The target was a universal stress protein from Weissella.

Target sequence: MYKHILVPVDGSDISKHIFDQAVEIGQYLNIDKMTLLYVYEEHVISTPDHGVIYDVNRRDLSMESAKKKLEELKATTKADFTIETVVVEGDPRSLIGEKYPEDEGVDLIVMGATGKGNLERLLLGSVAQHVAKHAEVDTFLVR

Starting nanobody, numbered sequentially: DVQLQASGGGSVQAGGSLRLSCVASQNIFSNSISGWYRQVPGSQRERVALIFKELTSYAGSVEGRFTISRDNAKNSIYLQMNNLKPEDSAVYYCRAVGGSEYWGQGTQVTVSS

Predicted structure:
Amino acid sequence: MYKHILVPVDGSDISKHIFDQAVEIGQYLNIDKMTLLYVYEEHVISTPDHGVIYDVNRRDLSMESAKKKLEELKATTKADFTIETVVVEGDPRSLIGEKYPEDEGVDLIVMGATGKGNLERLLLGSVAQHVAKHAEVDTFLVR
Amino acid sequence: DVQLQASGGGSVQAGGSLRLSCVASQNIFSNSISGWYRQVPGSQRERVALIFKELTSYAGSVEGRFTISRDNAKNSIYLQMNNLKPEDSAVYYCRAVGGSEYWGQGTQVTVSS
């Protein structure tokens, strides 16, 4: 029985499609909660002198802007269950596939099969490949 | 009271094919997330393939080789398994999840090198 669906999104144009498919699944299954998750990746630059420097210029969105985008996406639909929006900093592969589901009691992951901006994707994106291979929680990939 | 009956397992050589069937006692597959899981003794069951309406999803290890399908008129789902490998050897279980969760009894697949 599924009660909590995790929906990782990356802010690309296909996020709405993925979310709509997840909502349909959640309503059909009578779930309790859905979590829209945006994982903000840190990017670091190695230098000969110091090793690792935090690359603030690679941030596509601030945490506040990412949260606002998730709230806008949430507002595009009505559901019979709680939808929450969450922004987390870290590695999307381990967070989505392992840590967040374990920590928060996720029963099902519904996510896109391909990475950002790819129109003709027959290949799994790197996050989707990792999650499909390593997550103990059931995963439904949307194309 | 819904029952799922899995069948179609057997022994084949590597490179071979098998088709698994799962028949439900009632029409539940049109209204559920349904699919196939597999288990090797001493391990947890792992997801192989899922189907929901027209959407399908596959584990990376079987994508391109396995195909899930549903026939609502026969209250059945199927798993066509092509280019089988020894690593595919397991007991295969069908599952349907909607308002309730149902499991089949399993069918053994053995792939020899």

All structures and outcomes below were computed predictions, not laboratory measurements.

## Variant 1

For L55F, G99W and E101F together, predicted binding was lower than for the starting design, which remained the reference. L55 in CDR2 had rested against target Q21 and F140, while G99 and E101 in CDR3 only grazed target M1. With aromatic rings at all three positions, the binder could not be placed reliably, leaving the cause unresolved.

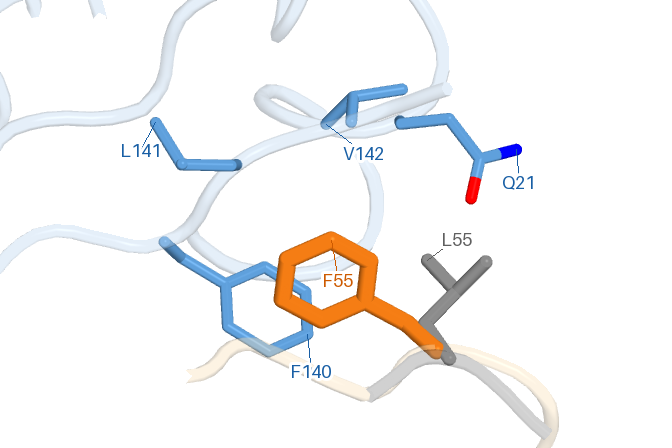
L55F overlaid on the reference pose near target Q21, F140, L141 and V142, with the old side chain gray, the new one orange and target residues blue. These views use one predicted model apiece and draw its polar contacts as dashes; the discussion ignores those that don't recur across predictions.

## Variant 2

Relative to the reference, N31W with V97I weakened the predicted association. N31 in CDR1 had both packed against and hydrogen-bonded to target Y28, and V97 in CDR3 had contacted target Y2. No dependable binding mode emerged, possibly because tryptophan was too bulky beside target Y28.

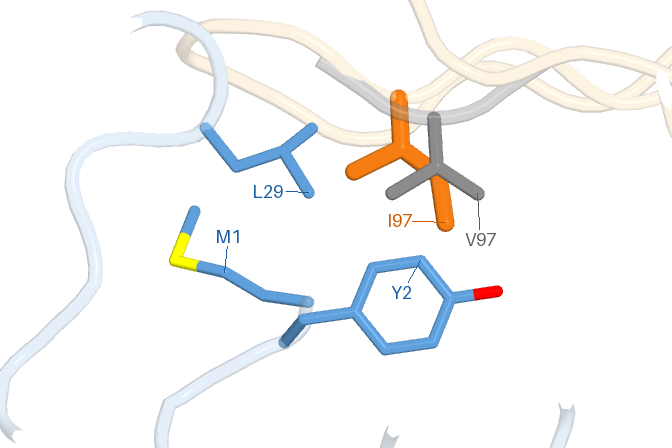
V97I beside target M1, Y2 and L29.

## Variant 3

N31G with F52L greatly improved predicted affinity, and this variant became the reference. G31 kept the backbone hydrogen bond to target Y28 but gave up asparagine's other contacts. In CDR2, L52 retained phenylalanine's contacts with target I25, Y28 and F140 and also reached target L29.

Elsewhere, binder I33 gained contact with target L108, while binder Y37 lost its hydrogen bond to target D138. Binder R95 lost its salt bridge to target D138 and its hydrogen bond to target Y2. The smaller side chains may have allowed a closer hydrophobic fit that outweighed these polar losses, although neither mutation was tested alone.

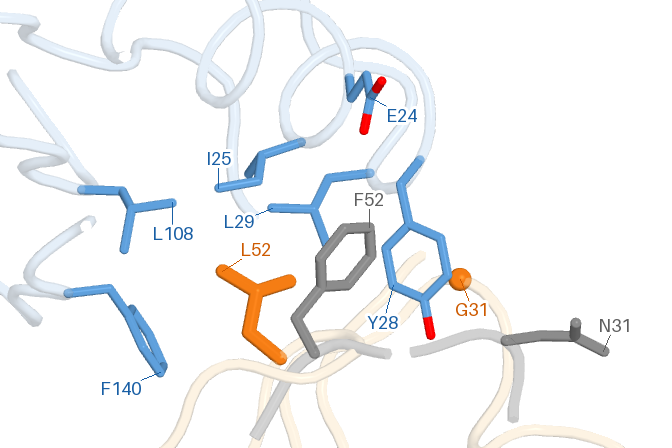
F52L and N31G among target E24, I25, Y28, L29, L108 and F140.

## Variant 4

When introduced together, I51L, K53L and V97N improved predicted binding and were carried forward. In CDR2, L53 exchanged lysine's salt bridge to target E24 for packing along target helix residues E24 and I25, keeping contact with target Y28. N97 still lay against target Y2 and added hydrogen bonds to it and to the backbone of target M1. Binder position 51 remained marginal to target F140. Broader nonpolar coverage of the helix, the amide's new bonds, or both could explain the gain.

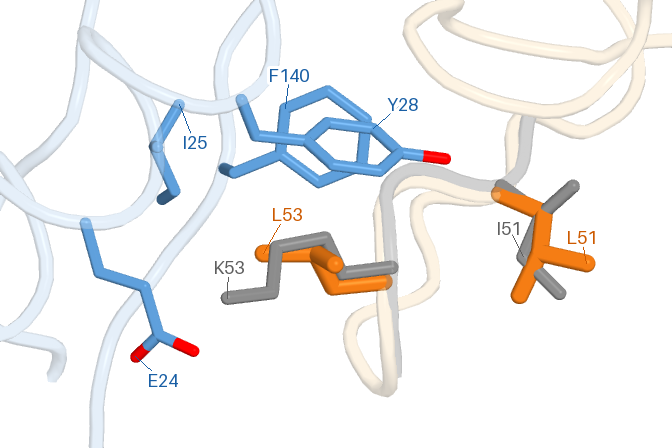
K53L and I51L with target E24, I25, Y28 and F140.

## Variant 5

The form carrying I33T and L51Y was predicted to grip the target far less tightly. I33 in CDR1 had nestled among target Y2, L29, L108 and F140, whereas L51 only skimmed target F140. The variant had no reliable placement. Smaller, polar threonine probably suited that hydrophobic cluster poorly, though the tyrosine may also have contributed.

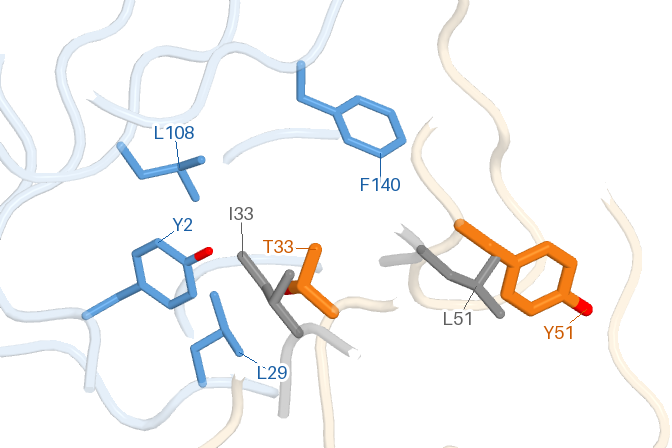
I33T and L51Y near target Y2, L29, L108 and F140.

## Variant 6

For S30I, L53H and R95G, computed binding was much lower. S30 in CDR1 and R95 in CDR3 had made only glancing contact with target Y28 and Y2, respectively, while L53 had covered target E24, I25 and Y28. A more polar histidine may have disrupted that packing, but the modelled complex was too uncertain to confirm it.

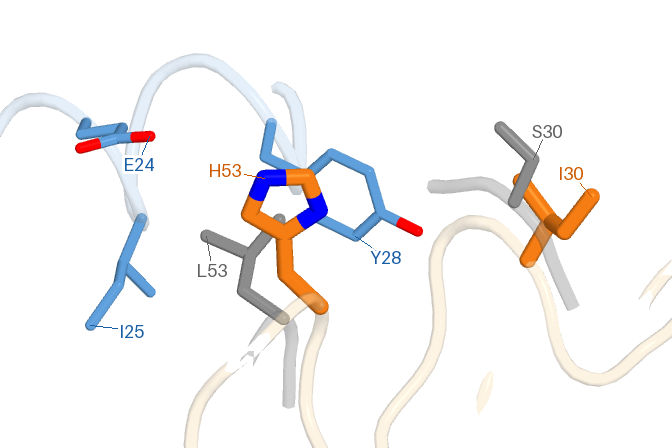
L53H and S30I beside target E24, I25 and Y28.

## Variant 7

Compared with the reference, L51F with S57T sharply weakened the modelled association. In CDR2, T57 still touched target F140 but lacked serine's hydrogen bond to the backbone of target T139. F51, like leucine, scarcely reached target F140. Threonine's branching may have fitted poorly against the target strand, or phenylalanine may have disturbed CDR2 indirectly.

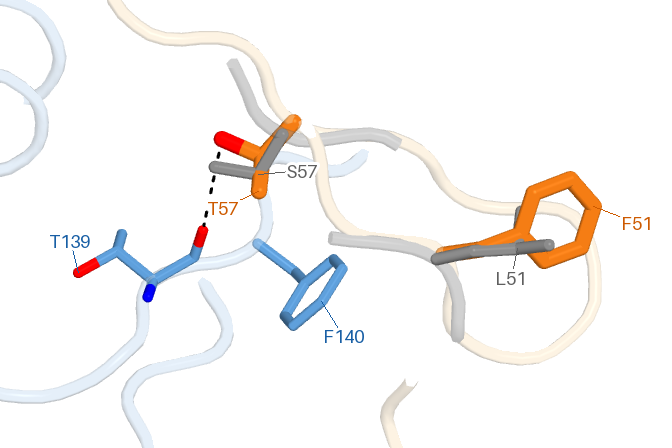
S57T and L51F next to target T139 and F140.

## Variant 8

G31I with L50Y greatly reduced predicted affinity. G31 had bonded through its backbone to target Y28, and L50 in CDR2 had lain against target D138 and F140. No trustworthy pose resulted. Both mutations added bulk at contact sites, so crowding was a plausible cause.

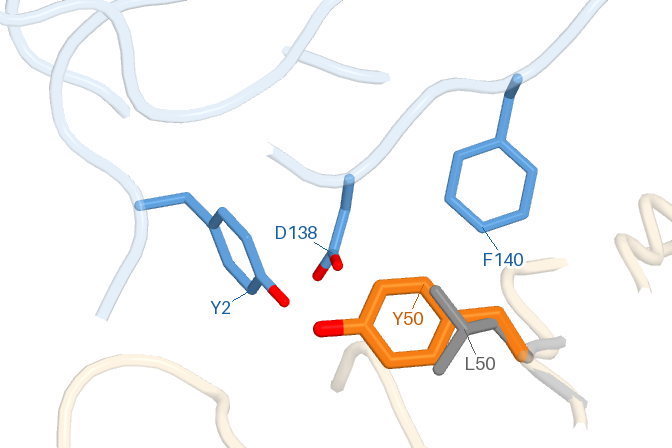
L50Y superimposed on the reference pose, with target Y2, D138 and F140.

## Variant 9

When introduced into the reference, G31Y, L51Y and S57Y severely impaired predicted binding. G31 and S57 had been close enough to hydrogen-bond to target Y28 and T139, respectively, while L51 was peripheral. The new contacts could not be established, but tyrosine rings may have needed more room than these sites offered.

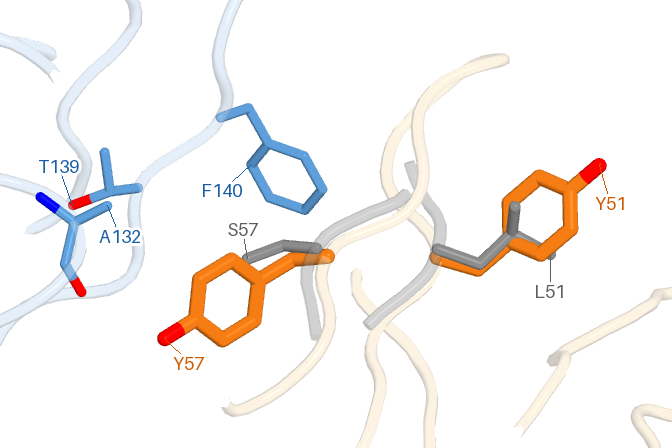
S57Y and L51Y laid onto the reference pose near target A132, T139 and F140.

## Variant 10

The binder bearing I33F, L50N and S57D was expected to hold the target much less tightly. F33 lost target L29 and reached target D138 and T139, while N50 kept only target F140. D57 hydrogen-bonded to the target backbone at L141 instead of T139.

Binder L55 gained contact with target Q21 and I25, and binder E63 formed a salt bridge with target R143. However, binder F29 and N97 lost hydrogen bonds to target Y28 and M1, respectively, and binder L53 lost target I25. This pattern suggested a shift of the whole binder for which the new contacts did not compensate.

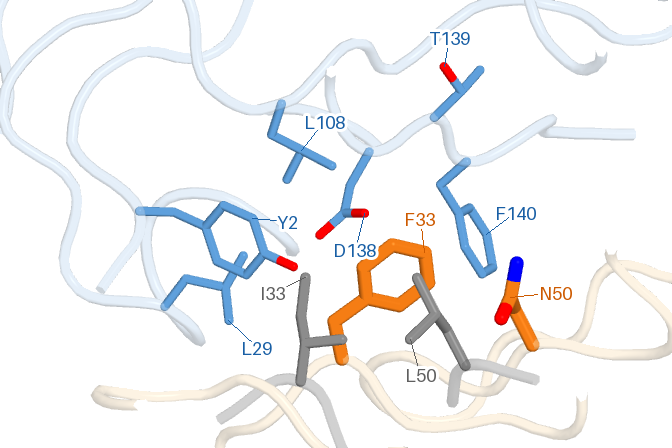
I33F and L50N among target Y2, L29, L108, D138, T139 and F140.

## Variant 11

For I33W, S57Q and G99Q, predicted binding was far lower, and the binder's position was poorly defined. Tryptophan may have overfilled the hydrophobic site that I33 had occupied, and glutamine may have been too long where S57 met target T139 and F140. G99 had only brushed target M1.

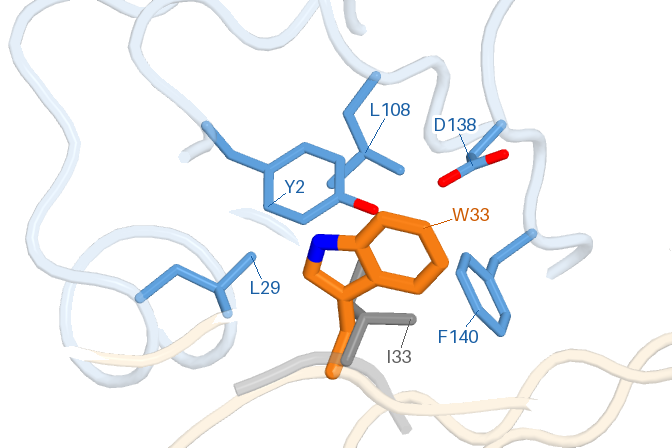
I33W overlaid on the reference pose amid target Y2, L29, L108, D138 and F140.

## Variant 12

Relative to the reference, I33V with T56Y greatly weakened the computed association. V33 retained target Y2 but lost target L29, L108 and F140. In CDR2, Y56 grazed target F140, as threonine had, and also target L141. The lost packing suggested that even one carbon mattered at binder position 33, although an effect of T56Y could not be excluded.

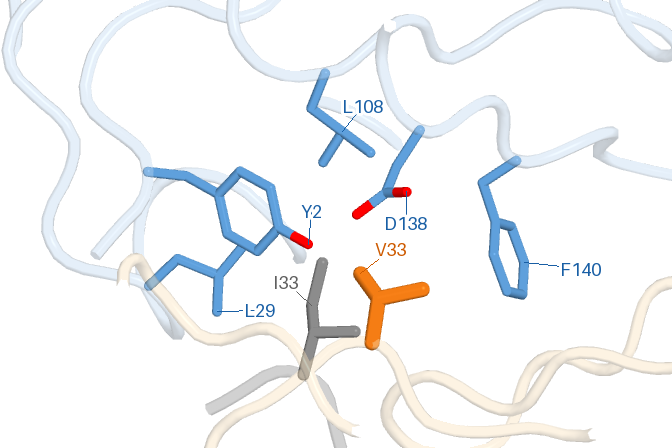
I33V with target Y2, L29, L108, D138 and F140.

## Variant 13

G31F, L52I and L53V together sharply lowered predicted affinity. The two leucines had covered the target helix at E24, I25, Y28 and L29, with G31 bonded to target Y28. No dependable complex emerged. Side chains branching nearer the backbone may have fitted the helix less well, or phenylalanine may have crowded it.

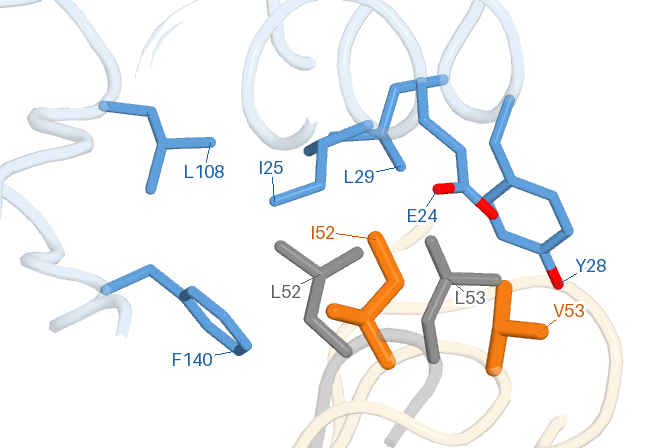
L52I and L53V near target E24, I25, Y28, L29, L108 and F140.

## Variant 14

When placed in this binder, L53K, G98L and E101D strongly impaired modelled binding. L53 had packed along the target helix. In CDR3, G98 had skimmed target M1 and Y2, and E101 had made no consistent contact. The variant's pose was uncertain, and because earlier designs accommodated K53, the contacts did not fully explain so large a loss.

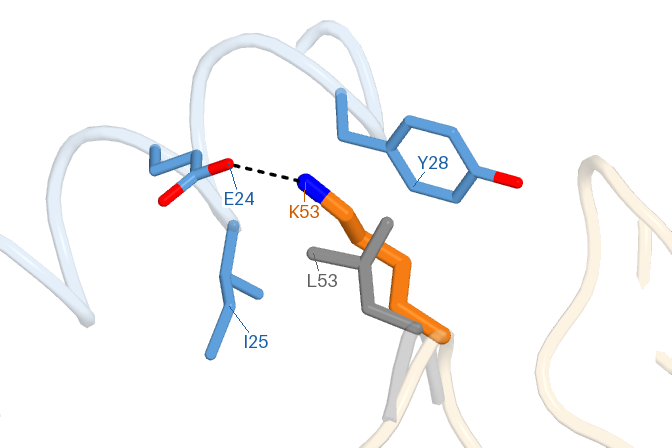
L53K beside target E24, I25 and Y28.

## Variant 15

The form with F29L and S57A was predicted to grip the target more tightly and became the reference. Binder L29 in CDR1 preserved the backbone hydrogen bond to target Y28, and binder S32 gained one to the same residue. A57 stayed against target F140 without serine's bond to target T139. That bond thus appeared dispensable here, and small size may have mattered more, though the gain could not be assigned to either mutation.

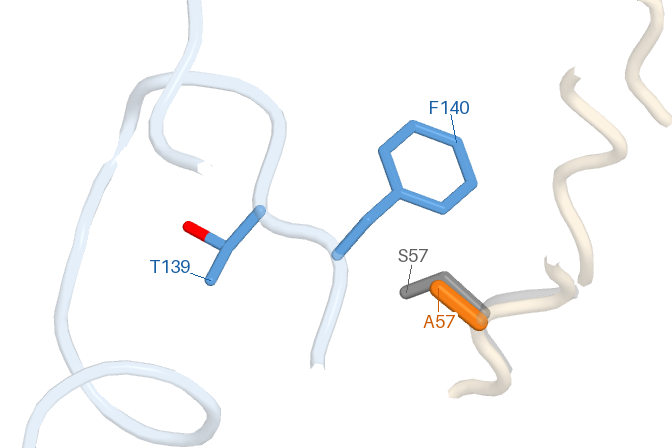
S57A next to target T139 and F140.

## Variant 16

For I33K with L55A, predicted binding was much lower, with no reliable placement. Lysine would have put a charge where I33 had packed among target Y2, L29, L108 and F140, and burying an unpaired charge is usually costly. Alanine may also have been too short to keep L55's contact with target F140.

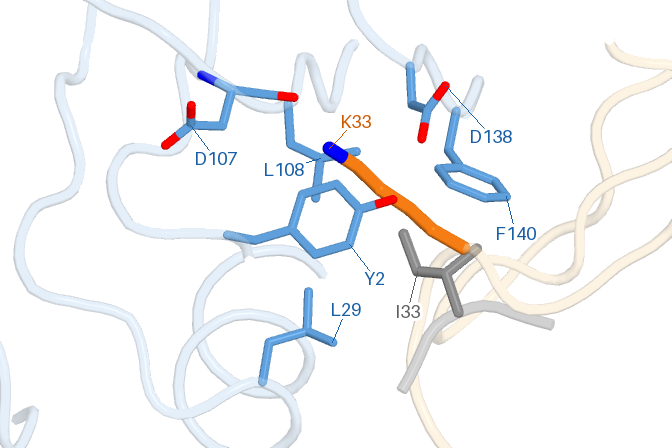
I33K superimposed on the reference pose among target Y2, L29, D107, L108, D138 and F140.

## Final design and target preferences

Variant 15 was the best overall, with far stronger predicted binding than the starting design. It carried F29L, N31G, I51L, F52L, K53L, S57A and V97N.

Final sequence: DVQLQASGGGSVQAGGSLRLSCVASQNILSGSISGWYRQVPGSQRERVALLLLELTAYAGSVEGRFTISRDNAKNSIYLQMNNLKPEDSAVYYCRANGGSEYWGQGTQVTVSS

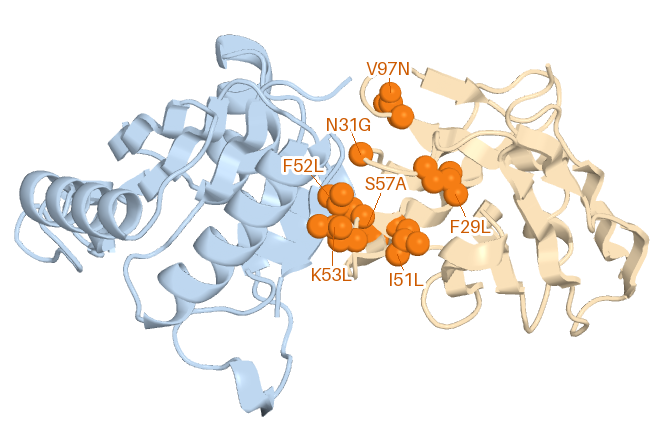
The final complex, with the target pale blue, the binder pale orange and side chains differing from the start as orange spheres.

The predictions favored closely fitting aliphatic side chains on a largely hydrophobic target surface. Binder I33 sat among target Y2, L29, L108 and F140, and binder L52 and L53 covered the target helix around I25 and Y28. Binder L50, L55 and a small A57 lay against target F140.

Polar contacts completed the favored interface. CDR1, with glycine at 31, bonded to target Y28 through backbone contacts at binder positions 29, 31 and 32. Binder N97 hydrogen-bonded to target M1 and Y2, while framework R47 bonded to the backbone of target E136 and formed a salt bridge with target D138.

Because mutations were always combined, preferences at single positions remained inferences. Within that limit, the predictions favored keeping the leucines at binder positions 50, 52, 53 and 55, and avoiding bulky residues at 31, aromatics at 51, anything larger than serine at 57, and smaller, aromatic, polar or charged replacements for I33.